Design review of a nanobody against a Pseudonocardiaceae PH domain-containing protein

The target is a PH domain-containing protein from Pseudonocardiaceae, possibly a single domain of it. Its site is a largely hydrophobic helical surface bordered by a loop and a strand.

Target sequence: MAALQNVRGVLVGSMKEVNLLPGYLRPEEQVLALTAAQGEGQGVLACTNRRLLFLFVGVVRRQFLEVDWNRTKHIFYSQSTKTFSVYTTKFSKRAVPAFTVRVNNLNDANAIAHAAQSAAAAPRLDVV

Starting nanobody (VHH) sequence: EVQVVESGGGLVQPGGSLRLSCAASGFTSPSIPLATGWYRQAPGNQHERVAIIFRGGETHYPDSVKGRFTISRDNAKNTGYLQMNSLKSEDTAVYYCATFRLDEDFKIKQYWGQGTQVTVSS

Predicted starting complex, target first:
């Protein structure tokens, strides 16, 4: 009960994005995991069977970021900055992520990373 | 178990009209879906969304059908509709209804019908 209400509370600030997310999905694309995340504003980070995506819906504009699994080289979560980053280039110190979003809760970040690993066999990187 | 069944397809001449229905059943609790959408697939083509209506009532259409197709719903009957007017031969396809719902684990579940054939031919 408490865990469900805490998860529900996290998504309350992102329910506009949750309600509109079906319009951003490809036919037969399945959402495997979903959590609140911060990009240009508070939105949702979703792991699907095809890609990782982030959606923010503001009053004036929207932010939609996505990387298909076939273009994904690395996924990285930093506990110190609480950021979830996706790379489409070889891992290096100078690599620039395709996108970065903030995910405050480690369990939520791990749920997304775990879903991504099962969906795409992408390498999972833990953060010390 | 939730089931989705399309009906109303058939053969029609160019310029004609059809109304498709999407009946959903098997819900354990009454809730309005996140969205209901209509999709089509012609042989050799990828699926194309032709209409979607969101829980809040907002609708979206691609340019290929805008002004000719209208999506609507009757929440009391758990039924969605697609009114197709001014039909063209390129609208020939199997039409599928999908309903999107958020489960208690905050996963989006999708329920798809079996499809109904629409053929526009002179």

Every verdict on binding rests on a predicted interface, so structures and outcomes alike are computed, not measured. Residues are numbered sequentially along each chain, without an antibody scheme.

At the start, binder Leu34, Ala35, Ile52 and Phe100 surround target Pro22. The binder's CDR3 reaches across target Val7, Leu11, Leu21 and Val31, while its framework meets target Gly23 and Pro27. Each trial changes the incumbent, the best binder so far, and is compared with it.

1. The CDR3 change p.Glu104Pro is predicted to improve binding greatly. Glutamate only grazes target Leu4, whereas proline rests against target Ala3, and binder Leu102 gains target Leu4 and Val7. A compact, uncharged residue probably lets the loop settle against this nonpolar helix. The gain comes despite lost contacts from binder Tyr39 to target Pro27 and binder Phe106 to target Arg8, and despite binder Arg55 nearing that same arginine. Pro104 is carried forward.

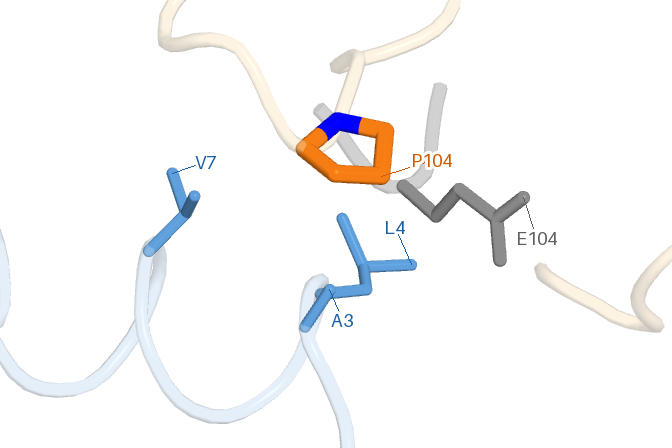
The change p.Glu104Pro is shown with the old side chain gray, the new one orange, and target Ala3, Leu4 and Val7 blue. Dashes in these pictures mark polar contacts in a single prediction; some don't hold up in repeat predictions, and the text doesn't count them.

2. In CDR1, p.Leu34Phe is expected to hurt badly. Leucine fits against target Val18, Asn19 and Pro22, but with phenylalanine the binder cannot be placed reliably. The rigid ring may be too large for that space. Leucine stays.

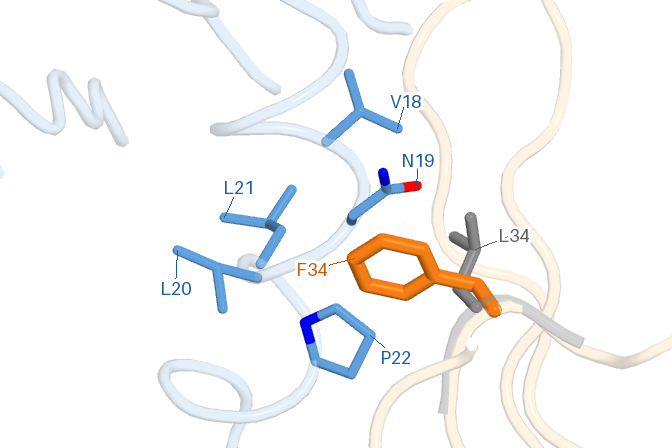
Here p.Leu34Phe is overlaid on the incumbent's pose beside target Val18, Asn19 and Pro22.

3. Next door, p.Ala35Leu is predicted to be strongly deleterious. Alanine's methyl group touches target Pro22, and the leucine variant has no dependable binding geometry, which suggests little room for a longer side chain. The incumbent stands.

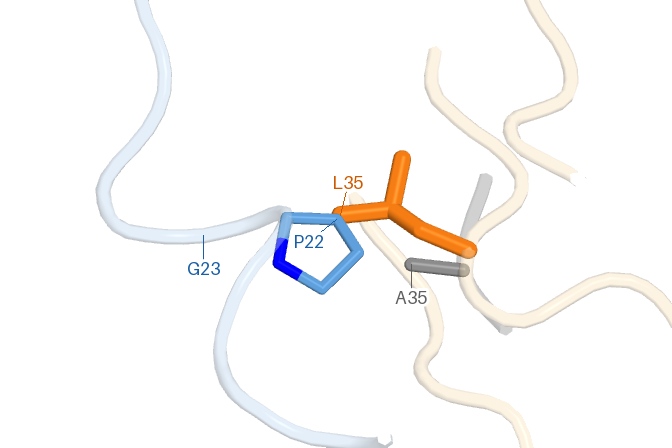
The change p.Ala35Leu appears with target Pro22 and Gly23.

4. Together, p.Ala35Val, p.Phe100Leu and p.Leu102Met are computed to be highly unfavorable. In the incumbent, Ala35 meets target Pro22, Phe100 covers target Pro22 and Leu25, and Leu102 spans target Leu4, Val7 and Val18. The variant yields no trustworthy complex. All the replacements are hydrophobic, so shape probably matters, but no single change can be blamed. None is kept.

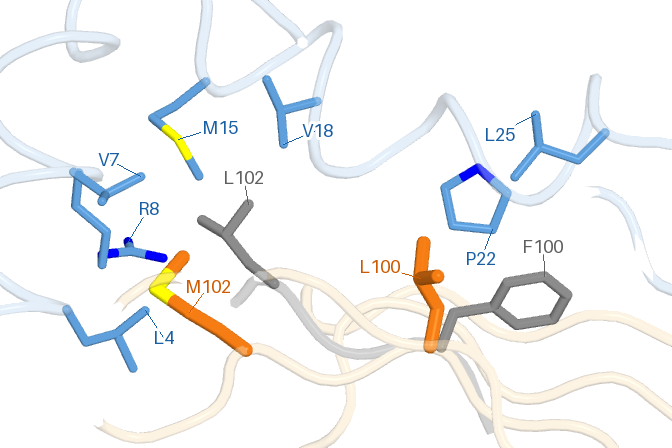
The changes p.Leu102Met and p.Phe100Leu are overlaid on the incumbent's pose near target Val7, Val18, Pro22 and Leu25.

5. With p.Ile108Met in CDR3, predicted binding is reduced. Isoleucine contacts target Leu21, Val31 and Leu34 and forms a backbone hydrogen bond with that valine. Methionine instead meets target Leu21 and Pro22, and the binder shifts, giving up this hold on the strand. The β-branched isoleucine plausibly suits strand pairing better, and it stays.

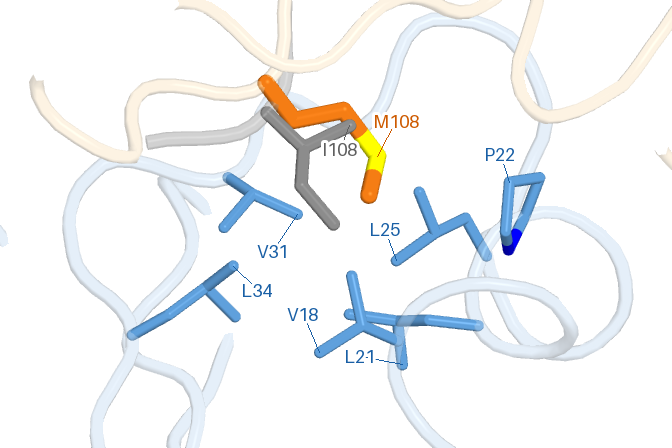
The change p.Ile108Met is drawn among target Leu21, Pro22, Val31 and Leu34.

6. Combining p.Leu34Ile, p.Pro104Ser and p.Phe106Gly is predicted to be neutral. Isoleucine keeps leucine's partners, and serine still touches target Ala3. Glycine loses phenylalanine's packing against target Val7, Val10 and Leu11 and its backbone hydrogen bond to target Leu34. Binder Ile32 gains target Leu4 and Arg8, which may compensate, though the individual effects cannot be separated. The set is not adopted.

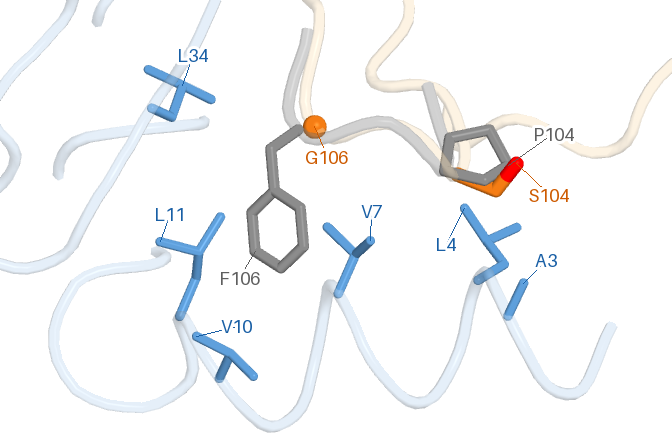
The changes p.Phe106Gly and p.Pro104Ser appear with target Ala3, Val7, Val10 and Leu11.

7. The CDR3 change p.Lys107Gln is predicted to impair binding. Lysine lies against target Leu32, while glutamine finds no lasting partner, and binder Leu102 loses target Leu4 and Val7. Because its partner is a leucine, lysine probably contributes through its long hydrocarbon stem. It is retained.

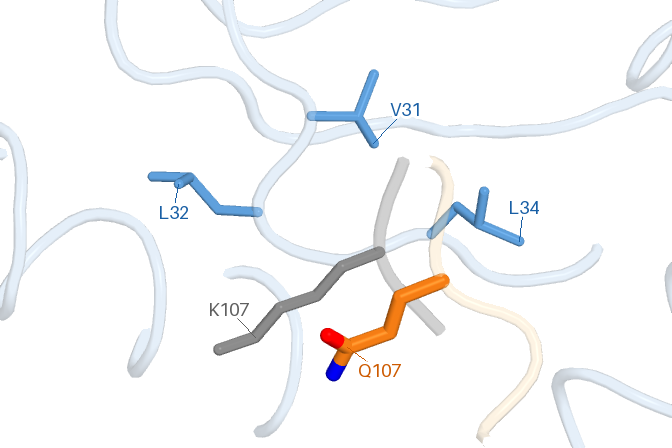
The change p.Lys107Gln is shown beside target Val31, Leu32 and Leu34.

8. After p.Gln110Thr, late in CDR3, predicted binding is essentially unchanged. Glutamine hydrogen-bonds to the backbone of target Glu28 and Glu29, and its own backbone bonds to target Gln30. Threonine merely brushes target Glu29. Those bonds seem to add little, perhaps because water can replace them. The incumbent remains.

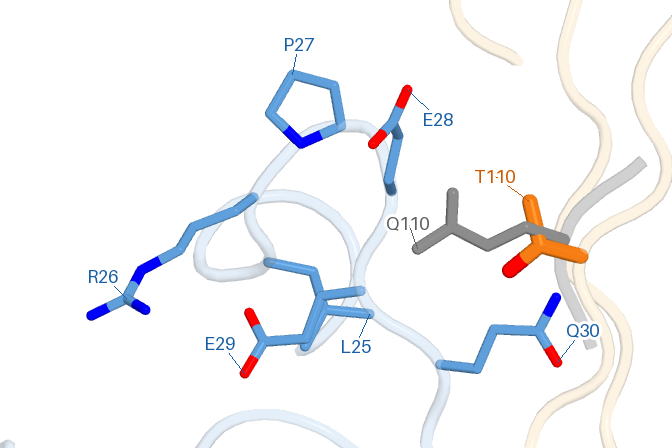
The change p.Gln110Thr appears near target Glu28, Glu29 and Gln30.

9. The change p.Pro104Gly is expected to hurt. Proline's contact with target Ala3 gives way to a faint touch on target Val7, and binder Leu102 loses target Leu4 and Val7. Having no side chain, glycine may both remove packing and loosen the loop. Proline stays.

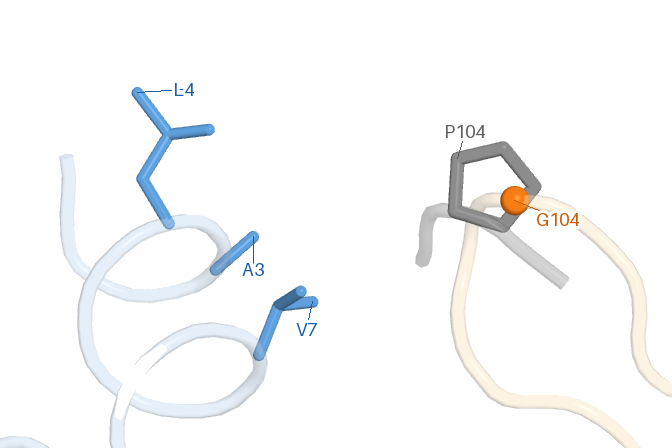
The change p.Pro104Gly is drawn with target Ala3, Leu4 and Val7.

10. At the same position, p.Pro104Tyr is computed to be unfavorable. Tyrosine still reaches target Ala3, but binder Phe100 loses target Leu25, binder Lys107 loses target Leu32, and binder Ile108 loses its backbone bond to target Val31. Accommodating the ring appears to disturb the rest of CDR3, and the change is dropped.

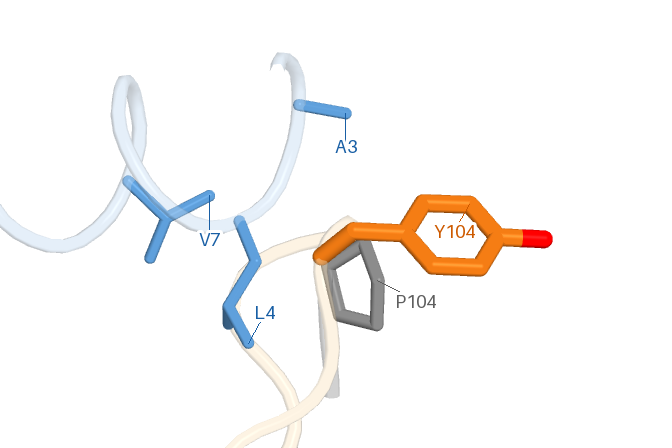
The change p.Pro104Tyr is shown beside target Ala3, Leu4 and Val7.

11. The set p.Leu34Tyr, p.Glu58Phe and p.Gln110Lys is predicted to impair binding severely. Beforehand, binder Leu34 sits against target Val18, Asn19 and Pro22, Glu58 in CDR2 skims target Leu20 and Arg62, and binder Gln110 bonds to the target loop. Afterward, no reliable placement emerges. An aromatic ring at binder position 34 is a likely cause given trial 2, although the other changes may contribute. All are discarded.

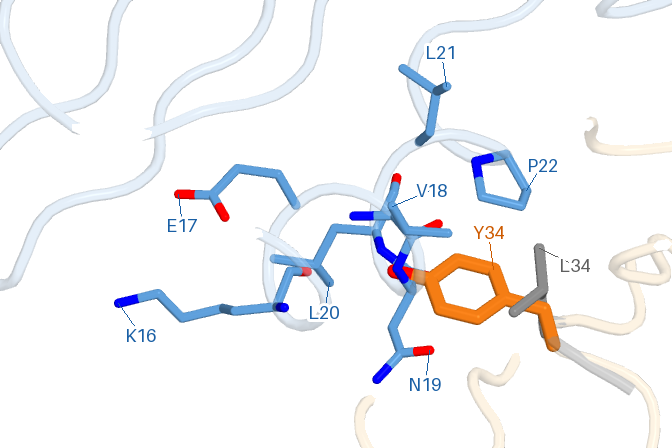
Here p.Leu34Tyr is overlaid on the incumbent's pose near target Val18, Asn19 and Pro22.

12. With p.Pro104Leu, predicted binding is sharply reduced. Leucine leaves target Ala3 and only grazes target Val7, while binder Leu102 loses target Leu4. Hydrophobicity alone seems insufficient here, though these modest contact differences do not explain the size of the drop. Proline again stays.

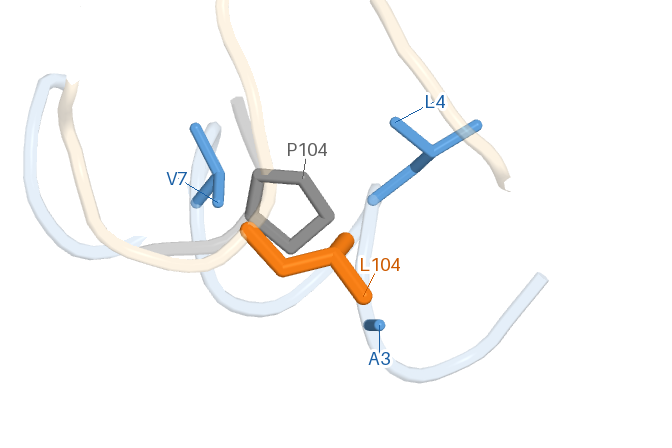
The change p.Pro104Leu appears with target Ala3, Leu4 and Val7.

13. Jointly, p.Ser29Asp, p.Asp105Thr and p.Gln110Val are predicted to be beneficial. In CDR1, where serine has no stable contact, aspartate touches target Leu4 and forms a salt bridge with target Arg8. Binder Ser31 also bonds to that arginine, while binder Pro30 and Tyr39 gain target Met1 and Pro27, respectively. Binder position 105 has no steady partner before or after, and Val110 gives up glutamine's hydrogen bonds. The new charge pair is a plausible explanation, but no variant isolates it. All three changes enter the incumbent.

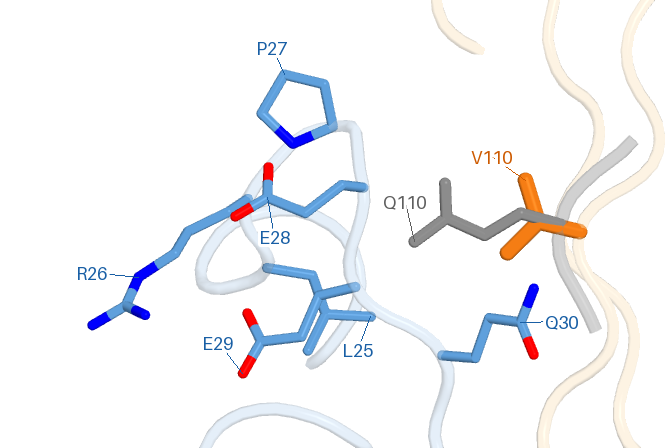
The change p.Gln110Val is drawn near target Pro27, Glu28, Glu29 and Gln30.

14. The combination p.Ala35Phe, p.Leu102Met and p.Ile108Arg is expected to hurt greatly. The original residues contact target Pro22, the patch of target Leu4, Val7, Met15 and Val18, and target Leu21, Val31 and Leu34, respectively. The variant cannot be positioned with confidence. Crowding at the proline and a charge among hydrophobic residues are both possible causes. The incumbent holds.

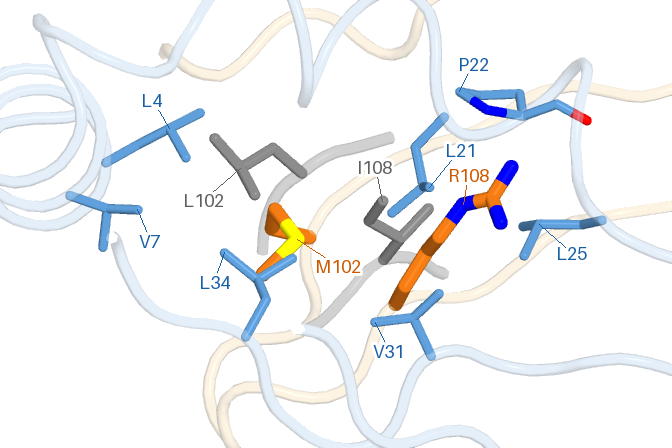
The changes p.Ile108Arg and p.Leu102Met are overlaid on the incumbent's pose with target Leu4, Val7, Leu21 and Val31.

15. The change p.Lys107Arg is predicted to be neutral. Arginine lies against target Leu32 just as lysine does. Taken with the glutamine result, this suggests that a long, positively charged side chain suits the position, although length and charge are not separated. Lysine stays.

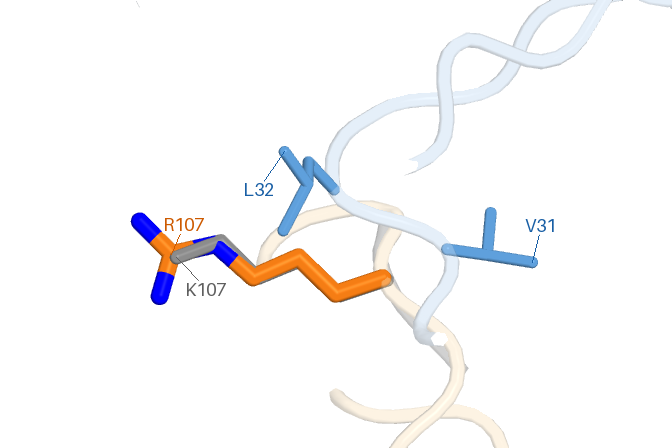
The change p.Lys107Arg is shown beside target Val31 and Leu32.

16. On its own, p.Pro104Ser leaves predicted binding about the same. Serine preserves the contact with target Ala3, so proline's ring appears dispensable. Across the variants tried here, the best inference is that the position needs a small side chain that reaches this alanine. Proline is kept.

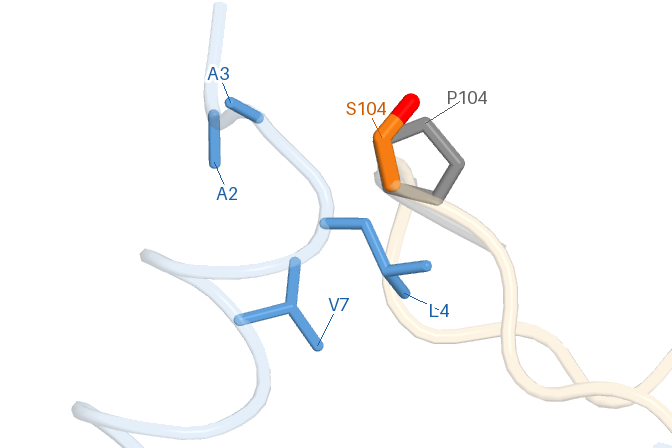
The change p.Pro104Ser appears with target Ala2, Ala3, Leu4 and Val7.

17. In CDR3, p.Phe106Val is expected to make little difference. Valine retains target Val7 and Leu11 and the backbone bond to target Leu34, trading target Val10 for packing on that leucine. Binder Leu102 gains target Leu11, while binder Pro30, Ser31 and Arg55 lose contacts. An aromatic ring seems unnecessary here, but the incumbent keeps phenylalanine.

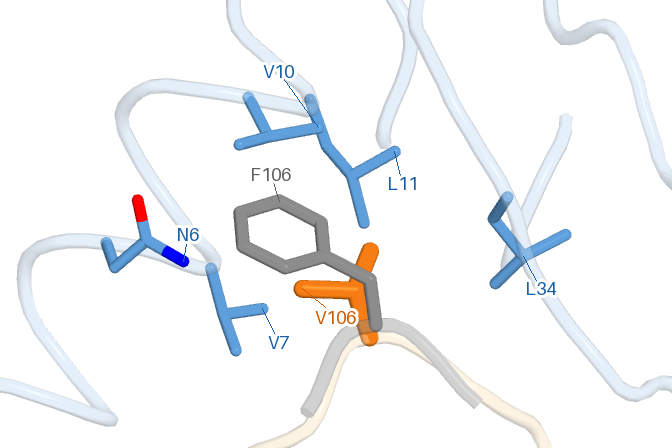
The change p.Phe106Val is drawn among target Val7, Val10, Leu11 and Leu34.

18. The CDR2 change p.Arg55Gln is predicted to improve binding. Arginine touches target Asn19 but sits close to the like charge of target Arg8. Glutamine makes no persistent contact, and binder Leu102 loses target Leu4. Relief of repulsion probably outweighs the lost packing. Gln55 is carried forward.

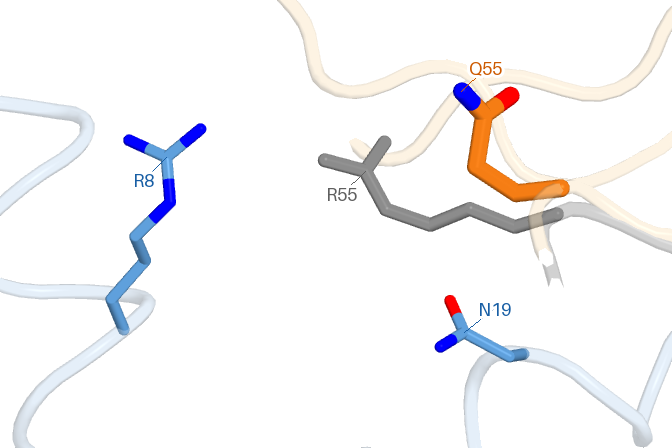
The change p.Arg55Gln is shown with target Arg8 and Asn19.

The best design overall comes from trial 18 and carries p.Ser29Asp, p.Arg55Gln, p.Glu104Pro, p.Asp105Thr and p.Gln110Val. Its predicted binding is greatly improved over the start, and its interface is modelled with confidence.

Final sequence: EVQVVESGGGLVQPGGSLRLSCAASGFTDPSIPLATGWYRQAPGNQHERVAIIFQGGETHYPDSVKGRFTISRDNAKNTGYLQMNSLKSEDTAVYYCATFRLDPTFKIKVYWGQGTQVTVSS

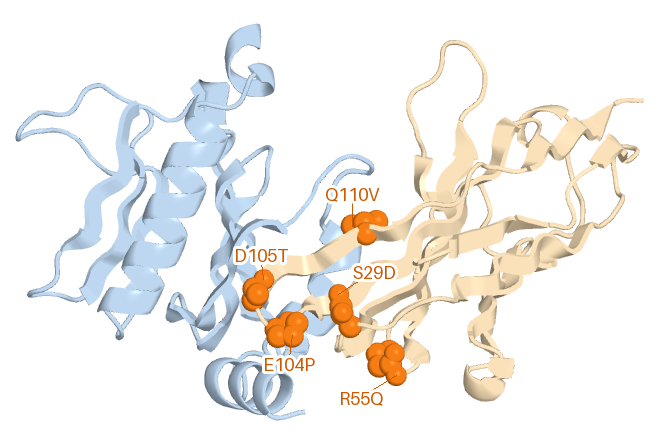
The whole final complex is shown with the target pale blue, the binder pale orange, and side chains that differ from the start as orange spheres.

The predictions favor a closely fitted hydrophobic core around target Pro22, formed by binder Leu34, Ala35, Ile52 and Phe100. Binder position 34 suits leucine or possibly isoleucine, and position 35 suits alanine. Binder Arg49 and Phe54 meet target Gly23, and binder Tyr39, His47 and Trp112 meet target Pro27, though these residues, like Ile52, are untested.

In the binder's CDR3, the predictions favor proline or serine at 104, lysine or arginine at 107, and isoleucine at 108, paired with the target strand. Phe100 and Leu102 are prudent to retain, having been replaced only in combinations. Position 106 accepts valine, and 110 can do without its hydrogen bonds. Near target Arg8, neutral glutamine is preferred to arginine at binder position 55. An acid at binder position 29 may help, but its salt bridge is not among the final design's contacts.

The predictions argue against aromatic rings at binder position 34, added bulk at 35, glycine, glutamate or large side chains at 104, glutamine at 107, methionine at 108, and positive charge close to target Arg8.